# A nanobody against a Lokiarchaeota GTP-binding protein

This site posed a problem of mixed chemistry. Phenylalanines, a tryptophan and a methionine lay among aspartates and lysines, across neighbouring strands and a helical stretch, so a binder had to cover greasy surface while accommodating the charges beside it. The target was a GTP-binding protein from a Candidatus Lokiarchaeota archaeon. All structures and binding outcomes here were computational estimates, and none was measured.

Target sequence: MEVETAVKTKKVSFIGTSGVGKTTLIKMLTNNVIPTEHQPTIALDFQNINFKDLQISMWELGGQEQFQFMWDDFIKGSSLICVVSDSTEKNVLETKKIISKYNNKRNQMIAIANKQDNKNKTLSPKEIQKSLGIETIGMVAIEKSNRRILLNLLEEKMRSL

Starting nanobody: QVQLQESGGGLVQPGGSLRLSCAASGSTSRVDAYGWYRQPPGKQREWVATITNRGHAAYADSVKGRFAISRDNAKNTVYLQMNDLKPEDTAVYYCNATSIYGRSWGQGTQVTVSS

The predicted pose of the binder on its target:
């Protein structure tokens, strides 16, 4: 029986258009301070955390069209792809296009329906799931109480492979 | 476990050109992307350019059309060709490698654009 001492590293890629809350979501998950001053910076960002016996490598991919050619390269090797929507009807339609282009049988993909606290302008997670055709979880990324719930979900999804 | 060493910085006049090199060693087969960042005097480090394993390149708006990132896989070296340099490009330039294990950074090379 082999010794089981190595930390397993699992990659999660976060995709979605600009403004849906990807950066905030990742900073919530990594328990980092969310800066109020933002620099125009990043086509790609990276954060690591340890959760249980996993090292979770979180990749934020830039949402602008000019970065889409890089998405195929960066999602390679992901245990999980999280597609983030701001839950508006317009953005859900854009998210459906992203899913149709990047969803494949080799990668597990879920949707995160962010900004659910804005009930006047957002579809419910169930409505979004019906439209997108993939598992969809509602989220309010600015609320730190969601951190452990989402971490447990990510860990569960990455272990099911 | 990727080690990065930048070179090619220096003093250059406005409108001039420089080519930065970033020699990579160690576990380079696991790198998904290389990039260049810069830190201007008194400012935060900012993104400049990224290149993927398949050769896709992306650039910050401030350098588009003037800078070109490239790589030579046989030499494990990443380049930043900087043309039409401006005083605003003065910074320490850092090479970066990104993999599932983290980011690796070089020590930086100074670029100064001054008359």
């Amino acid at each position: 029986m082999e010794v089981e001492t190595a930390v397993k590293t699992k990659k999660v890629s976060f995709i979605g258009t600009s403004g849906v809350g990807k950066t905030t979501l990742i900073k919530m998950l990594t328990n980092n301070v969310i800066p109020t001053e933002h620099q125009p910076t990043i086509a790609l960002d990276f954060q690591n955390i340890n959760f249980k016996d996993l090292q979770i490598s979180m990749w934020e991919l830039g949402g602008q069209e000019q970065f889409q050619f890089m998405w195929d390269d960066f999602i390679k090797g992901s245990s999980l792809i999280c597609v983030v929507s701001d839950s508006t009807e317009k953005n859900v339609l854009e998210t459906k296009k992203i899913i149709s282009k990047y969803n494949n049988k080799r990668n597990q993909m879920i949707a995160i329906a962010n900004k659910q606290d804005n009930k006047n302008k957002t579809l419910s997670p169930k409505e979004i799931q019906k439209s997108l055709g993939i598992e969809t979880i509602g989220m309010v990324a600015i609320e730190k109480s969601n951190r452990r719930i989402l971490l447990n979900l990510l860990e569960e999804k990455m272990r099911s492979l | 476990q990727v080690q990065l060493q930048e070179s090619g910085g220096g003093l250059v006049q406005p409108g001039g050109s420089l080519r930065l090199s970033c020699a990579a060693s160690g576990s380079t087969s696991r790198v998904d992307a290389y990039g260049w960042y810069r830190q201007p005097p008194g400012k935060q480090r900012e993104w400049v350019a990224t290149i993927t394993n398949r050769g896709h390149a992306a650039y910050a708006d401030s350098v588009k059309g003037r800078f070109a990132i490239s790589r030579d896989n046989a030499k494990n070296t990443v380049y930043l060709q900087m043309n039409d340099l401006k005083p605003e490009d003065t910074a320490v330039y850092y090479c970066n490698a990104t993999s599932i294990y983290g980011r690796s950074w070089g020590q930086g090379t100074q670029v100064t654009v001054s008359s």

Numbering runs sequentially along each chain and follows no antibody scheme. At the start, the nanobody's CDR2 loop lay against the target's helical stretch around Phe69 and Asp73, while CDR3 met the strands bearing Thr9, Phe46 and Trp59. Every swap was made in the nanobody, and each candidate was compared with its parent, the best design up to that point.

## 1. Position 56 in CDR2

With histidine 56 changed to asparagine, predicted binding rose. Both residues rested against the target's Phe69 and hydrogen-bonded to its Asp73. The small amide may have made that bond more comfortably than the ring, but the contacts alone did not explain the gain. This candidate became the parent.

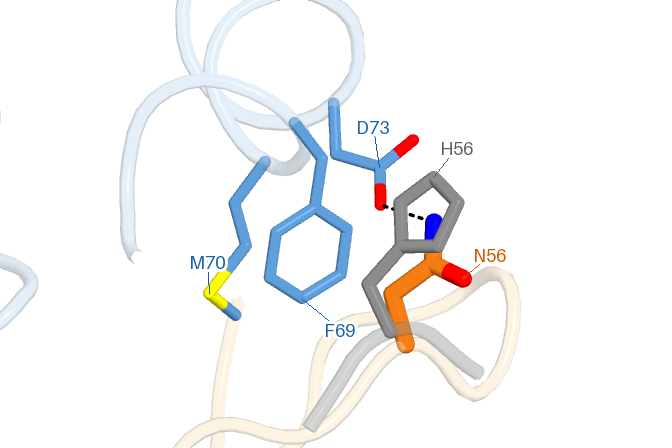
Histidine 56 to asparagine, with the old side chain in gray, the new one in orange, and the target's Phe69, Met70 and Asp73 in blue. These views use one predicted model apiece and draw its polar contacts as dashes; the description keeps to bonds found in a majority of the models.

## 2. Positions 56 and 99

Swapping asparagine 56 to lysine and serine 99 to threonine was likely a large improvement. Lys56 formed a salt bridge with the target's Asp73, hydrogen-bonded to the backbone of Phe69, and lay against Phe69 and Met70. Lysine plausibly suited this spot because its hydrocarbon stem could cover nonpolar surface while its charged tip met the acid.

In CDR3, Thr99 remained at the fringe of the interface, as serine had been. Elsewhere, the nanobody's Thr52 reached the target's Met70 and its Tyr101 gained a backbone hydrogen bond to Asn48, while its Trp47 left Thr41. The credit could not be divided between the swaps, and both were carried forward.

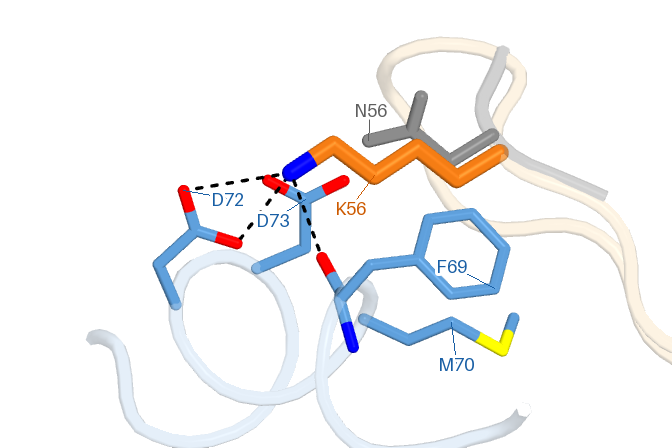
Asparagine 56 to lysine, with the target's Phe69, Met70, Asp72 and Asp73.

## 3. Position 33 in CDR1

Following the swap of alanine 33 to isoleucine, the modelled complex was much less stable. Alanine had touched only the target's Phe74, whereas isoleucine also reached Leu44 and Trp59. However, the nanobody lost the salt bridges from Lys56 to Asp73 and from Arg103 to Asp45. The branched side chain may have wedged the surfaces apart, so the alanine was kept.

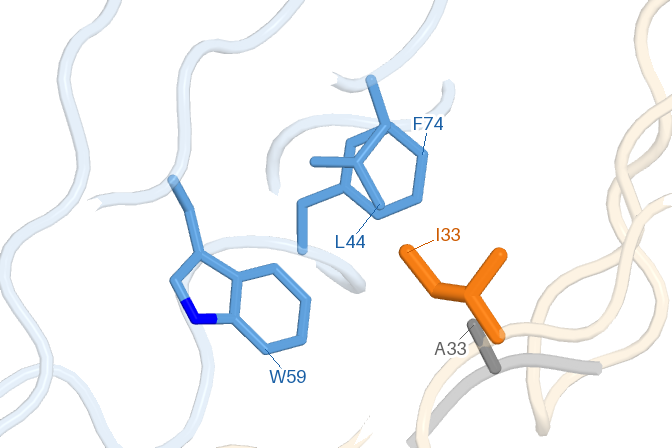
Alanine 33 to isoleucine, with the target's Leu44, Trp59 and Phe74.

## 4. Positions 50 and 98

When threonine 50 went to tyrosine and threonine 98 to leucine, the parent was predicted to remain by far the better binder. Tyr50 in CDR2 traded the target's Met70 for Ala43, and the nanobody's Thr52 also lost touch with Met70. Leu98 in CDR3 kept the target's Phe46 and Trp59 and added Leu44. Extra bulk may have disturbed the fit, though neither swap could be blamed alone.

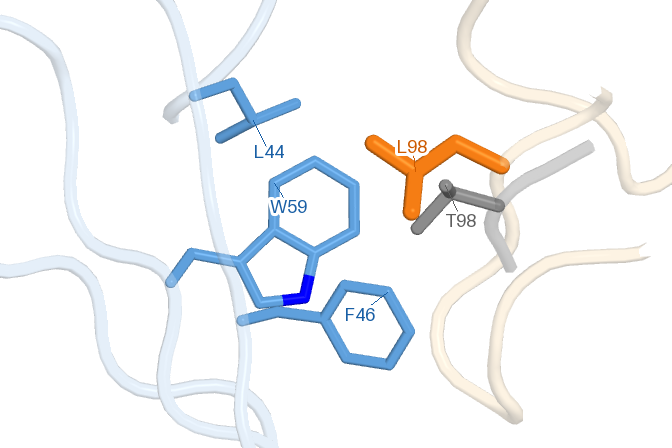
Threonine 98 to leucine, with the target's Leu44, Phe46 and Trp59.

## 5. Positions 56 and 100

With lysine 56 changed to histidine and isoleucine 100 to methionine, the model appeared to bind far less well than the parent. His56 still hydrogen-bonded to the target's Asp73 but lacked the salt bridge, the Met70 contact and the bond to the Phe69 backbone. Met100 in CDR3 held the target's Thr9 and the backbone bond to Ser57 but lost Lys11. The nanobody's Trp47 also slipped off Ala43. Losses in both loops probably added up.

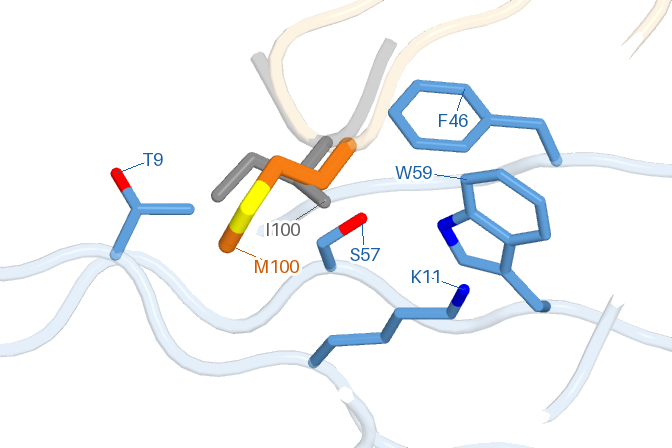
Isoleucine 100 to methionine, with the target's Thr9, Lys11 and Ser57.

## 6. Position 56 in CDR2

With lysine 56 replaced by tyrosine, predicted binding fell. The ring merely leaned on the target's Asp73, giving up the salt bridge and the interactions with Phe69 and Met70. This single swap suggested that a flexible, positive side chain suited the helix better than a large neutral ring, despite the nonpolar residues nearby.

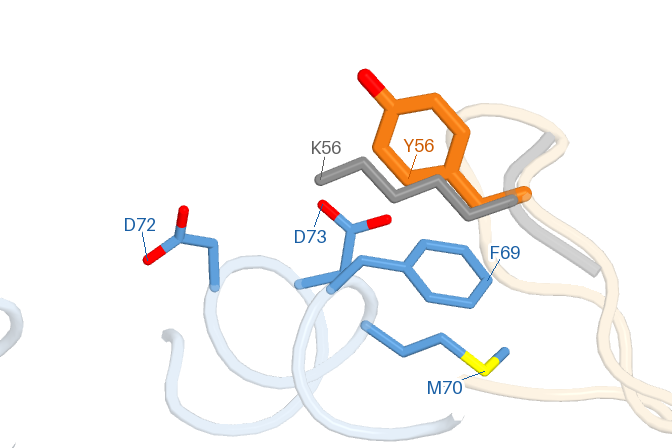
Lysine 56 to tyrosine, with the target's Phe69, Met70, Asp72 and Asp73.

## 7. Positions 52 and 102

Swapping threonine 52 to serine and glycine 102 to serine was likely an improvement. Ser52 in CDR2 kept the hydrogen bond to the target's Asp73 and the contact with Phe74, losing only Met70. Ser102 in CDR3 grazed the target's Asn48 as well as Phe46. Replacing a flexible glycine may have steadied the loop, but the contacts gave no clear reason for the gain. Both serines passed into the new parent.

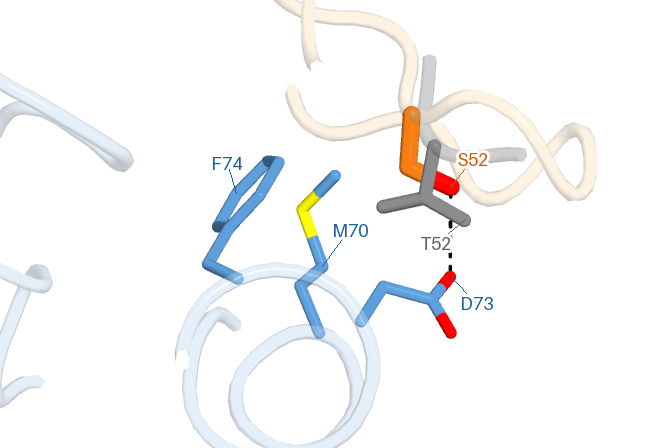
Threonine 52 to serine, with the target's Met70, Asp73 and Phe74.

## 8. Positions 102 and 103

Following the swaps of serine 102 to aspartate and arginine 103 to tyrosine, the complex was computed to be less stable. Tyr103 still lay against the target's Phe46 but could not replace arginine's salt bridge with Asp45. Asp102 stayed peripheral. Together the swaps made CDR3 more negative near a target acid, a plausible reason for the decline.

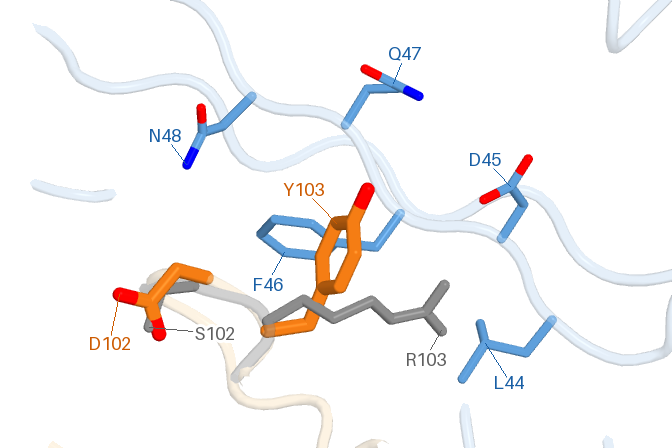
Arginine 103 to tyrosine and serine 102 to aspartate, with the target's Asp45, Phe46 and Asn48.

## 9. Positions 99 and 102

When threonine 99 went to glutamine and serine 102 to tyrosine, the parent was expected to remain the better binder. Neither new side chain did more than brush the target, but their neighbours shifted. The nanobody's Ile100 lost the target's Thr9 and its backbone bond to Ser57. Tyr101 gained contacts with the target's Asn48 and Asn50, and Lys56 gained a salt bridge to Asp72, evidently without making up the difference. These fringe positions may have mattered through the shape of CDR3.

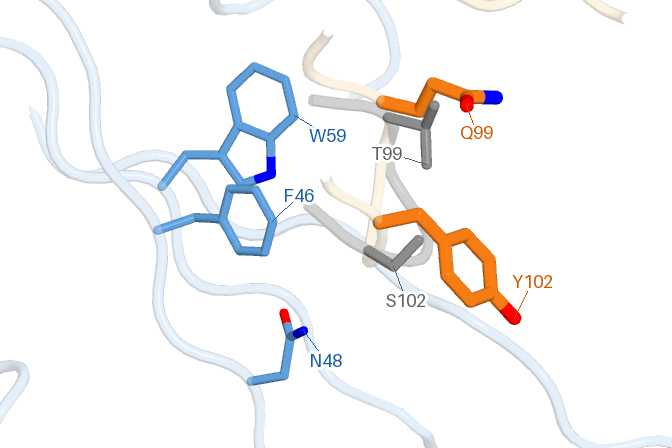
Threonine 99 to glutamine and serine 102 to tyrosine, with the target's Phe46, Asn48 and Trp59.

## 10. Position 100 in CDR3

With isoleucine 100 changed to glutamine, the model appeared to bind much more weakly than the parent. Glutamine left the target's Thr9 and Lys11 for Trp59, keeping the backbone bond to Ser57 and adding one to Asn48. Farther away, the nanobody's Thr50 and Arg54 gained contacts, but its Trp47 lost Ala43, Lys64 lost Gln66, and Thr98 lost Trp59. Isoleucine's branched hydrocarbon had probably helped seat the whole nanobody by fitting against the nonpolar parts of Thr9 and Lys11.

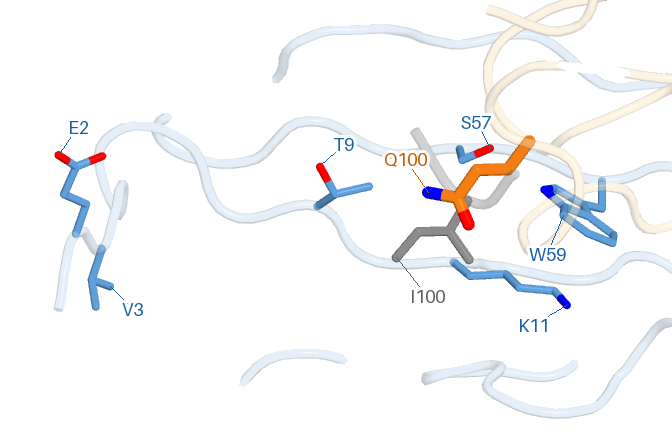
Isoleucine 100 to glutamine, with the target's Thr9, Lys11, Ser57 and Trp59.

## 11. Positions 59 and 100

With tyrosine 59 and isoleucine 100 both changed to glutamate, predicted binding fell sharply. The nanobody's Tyr59, in CDR2, had only skimmed the target's Gln66 and Phe67, while Ile100 had sat against Thr9 and Lys11. The candidate could not be placed reliably on the target, so its contacts were unknown. Putting a charge at a nonpolar contact may have been costly, even with the target's Lys11 nearby.

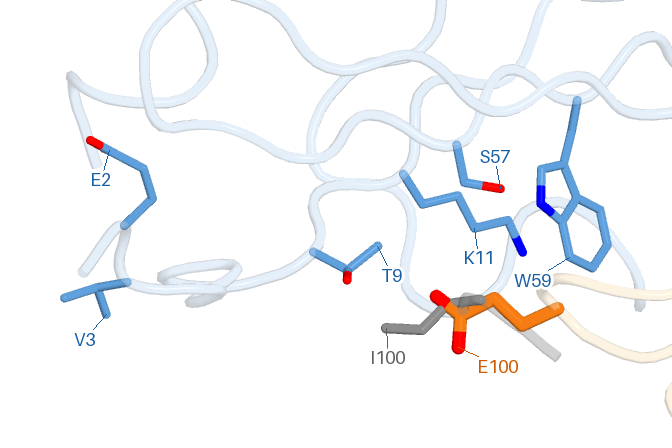
Isoleucine 100 to glutamate, with the target's Thr9, Lys11, Ser57 and Trp59.

## 12. Positions 101 and 102

Swapping tyrosine 101 to serine and serine 102 to glycine was likely a major setback. Ser101 kept the backbone bond to the target's Asn48 but lost the one to Gln55, along with the ring's contact with Thr9. Gly102 made the same faint contacts as serine. Lost packing and a looser CDR3 could both have contributed.

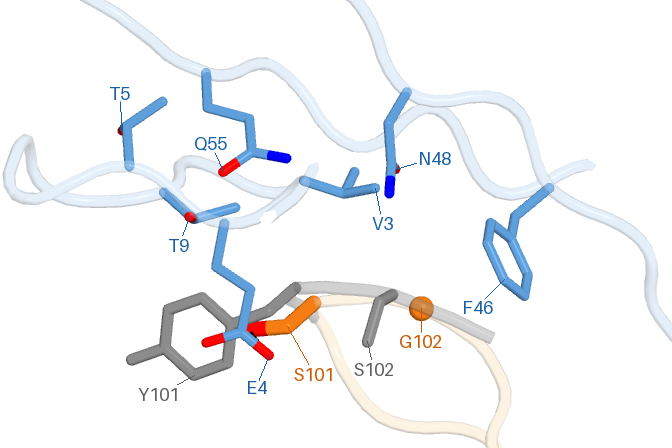
Tyrosine 101 to serine and serine 102 to glycine, with the target's Thr9, Asn48 and Gln55.

## 13. Position 50 in CDR2

Following the swap of threonine 50 to asparagine, the modelled complex was about equally stable. In this parent the threonine rested on the target's Phe74, whereas asparagine only skimmed Ala43, Leu44 and Met70. That threonine contact therefore seemed to contribute little. With nothing gained, the parent was retained.

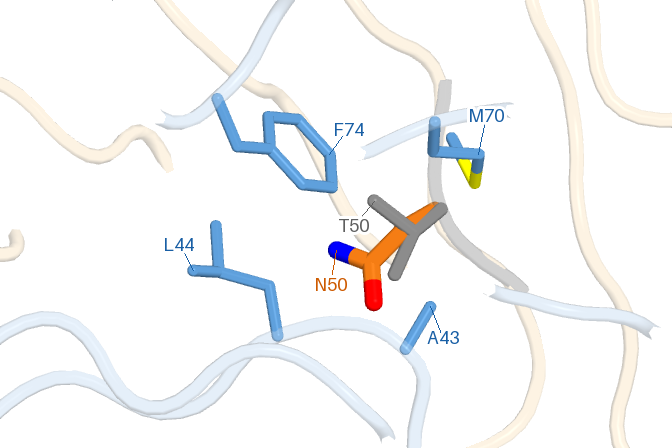
Threonine 50 to asparagine, with the target's Ala43, Leu44, Met70 and Phe74.

## 14. Positions 30 and 56

When arginine 30 went to asparagine and lysine 56 to histidine, the parent was predicted to stay ahead as a binder. Neither residue at position 30, in CDR1, made lasting contact with the target. His56 this time touched the target's Phe69, Met70 and Asp73, but an ordinary hydrogen bond to Asp73 replaced the salt bridge, and the bond to the Phe69 backbone disappeared. Losing lysine's charged tip was the likelier cause, although an effect from position 30 could not be excluded.

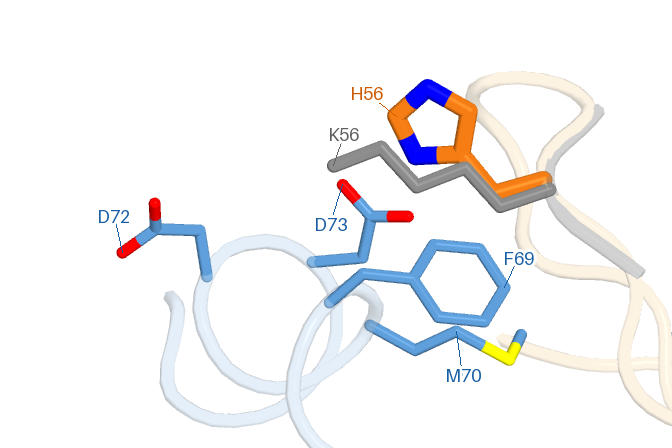
Lysine 56 to histidine, with the target's Phe69, Met70, Asp72 and Asp73.

## 15. Positions 99 and 102

With threonine 99 changed to serine and serine 102 to glycine, the model appeared to fall far short of the parent. Both positions returned to their starting residues and stayed marginal, near the target's Phe46. Between them, the nanobody's Tyr101 lost its backbone bond to the target's Asn48. So large a drop from such small contact changes suggested that the pair had helped hold CDR3 in shape.

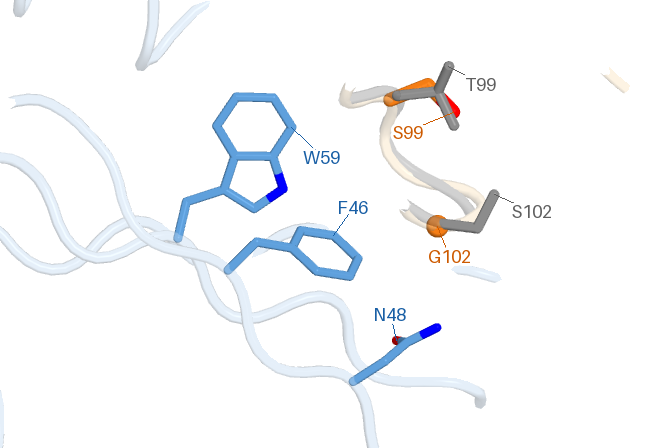
Threonine 99 to serine and serine 102 to glycine, with the target's Phe46, Asn48 and Trp59.

## 16. Positions 32 and 54

With aspartate 32 changed to isoleucine and arginine 54 to histidine, predicted binding dropped steeply. In the parent, Asp32 in CDR1 lay against the target's Trp59, and Arg54 in CDR2 lay against Asp73, close to the like charge of Lys76. Any relief of that repulsion did not show in the outcome. No trustworthy binding geometry emerged, leaving the cause unresolved.

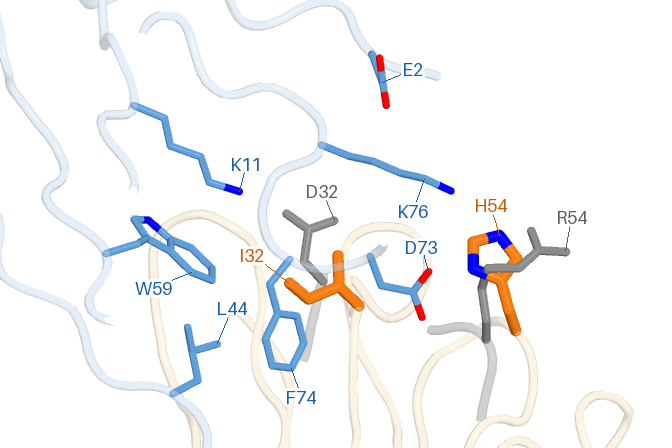
Arginine 54 to histidine and aspartate 32 to isoleucine, with the target's Trp59, Asp73 and Lys76.

## 17. Position 101 in CDR3

Swapping tyrosine 101 to phenylalanine was likely a large setback. The ring still met the target's Thr9 and the backbone bond to Asn48 survived, but the one to Gln55 was lost. Only a hydroxyl had been removed, which suggested that a polar tip on the ring helped position this residue against the strands.

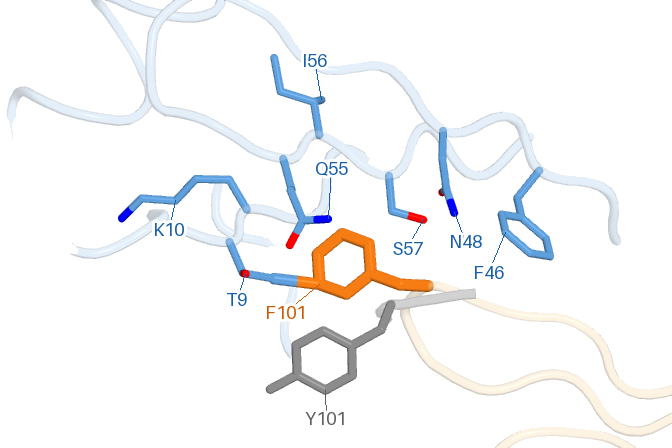
Tyrosine 101 to phenylalanine, with the target's Thr9, Asn48 and Gln55.

## 18. Position 101 in CDR3

Following the swap of tyrosine 101 to isoleucine, the complex was computed to be far less stable. Isoleucine touched the target's Thr9 but lost the backbone bonds to both Asn48 and Gln55. Taken with the serine and phenylalanine candidates, this implied that the position needed tyrosine's reach and hydroxyl together.

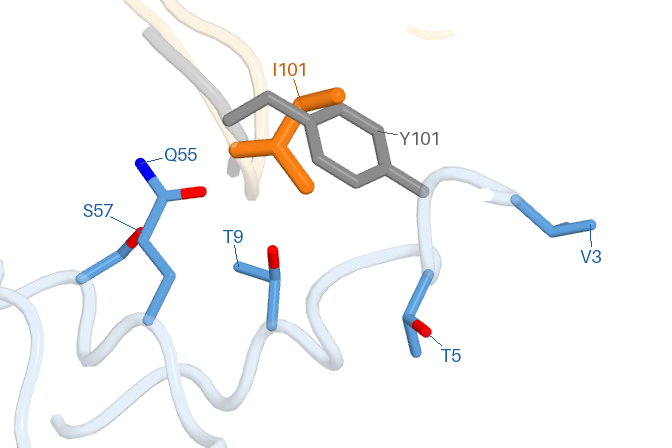
Tyrosine 101 to isoleucine, with the target's Thr9, Gln55 and Ser57.

## The resulting design

Candidate 7 was the best overall. It had a confidently modelled interface and was predicted to bind far better than the starting nanobody. It carried threonine 52 to serine, histidine 56 to lysine, serine 99 to threonine and glycine 102 to serine.

Final nanobody: QVQLQESGGGLVQPGGSLRLSCAASGSTSRVDAYGWYRQPPGKQREWVATISNRGKAAYADSVKGRFAISRDNAKNTVYLQMNDLKPEDTAVYYCNATTIYSRSWGQGTQVTVSS

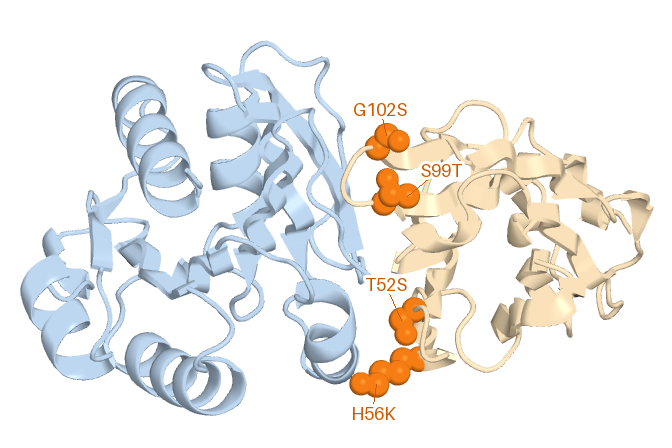
The whole final complex, with the target in pale blue, the nanobody in pale orange, and side chains that differ from the start as orange spheres.

## What the predictions favored

Along the target's helix, the predictions favored a long, flexible cation at nanobody position 56, able to cross Phe69 and Met70 and pair with Asp73. A small hydroxyl at 52 bonded to the same acid. The nanobody's Trp47, Ala58 and Lys64 also met the target near this helix but were never varied.

On the target's strands, they favored isoleucine at nanobody position 100 against Thr9 and Lys11, and tyrosine at 101 near Thr9, Asn48 and Gln55. Arginine at 103, opposite Asp45, and the flanking Thr99 and Ser102 were also preferred, although that evidence came from paired swaps.

The changes to avoid were a bulky residue at nanobody position 33, a neutral ring at 56, a polar residue at 100, and loss of the tyrosine at 101. Position 50 tolerated asparagine, but enlarging 50 and 98 together fared poorly. Added hydrophobic contact did not raise predicted binding when salt bridges or backbone hydrogen bonds were lost with it.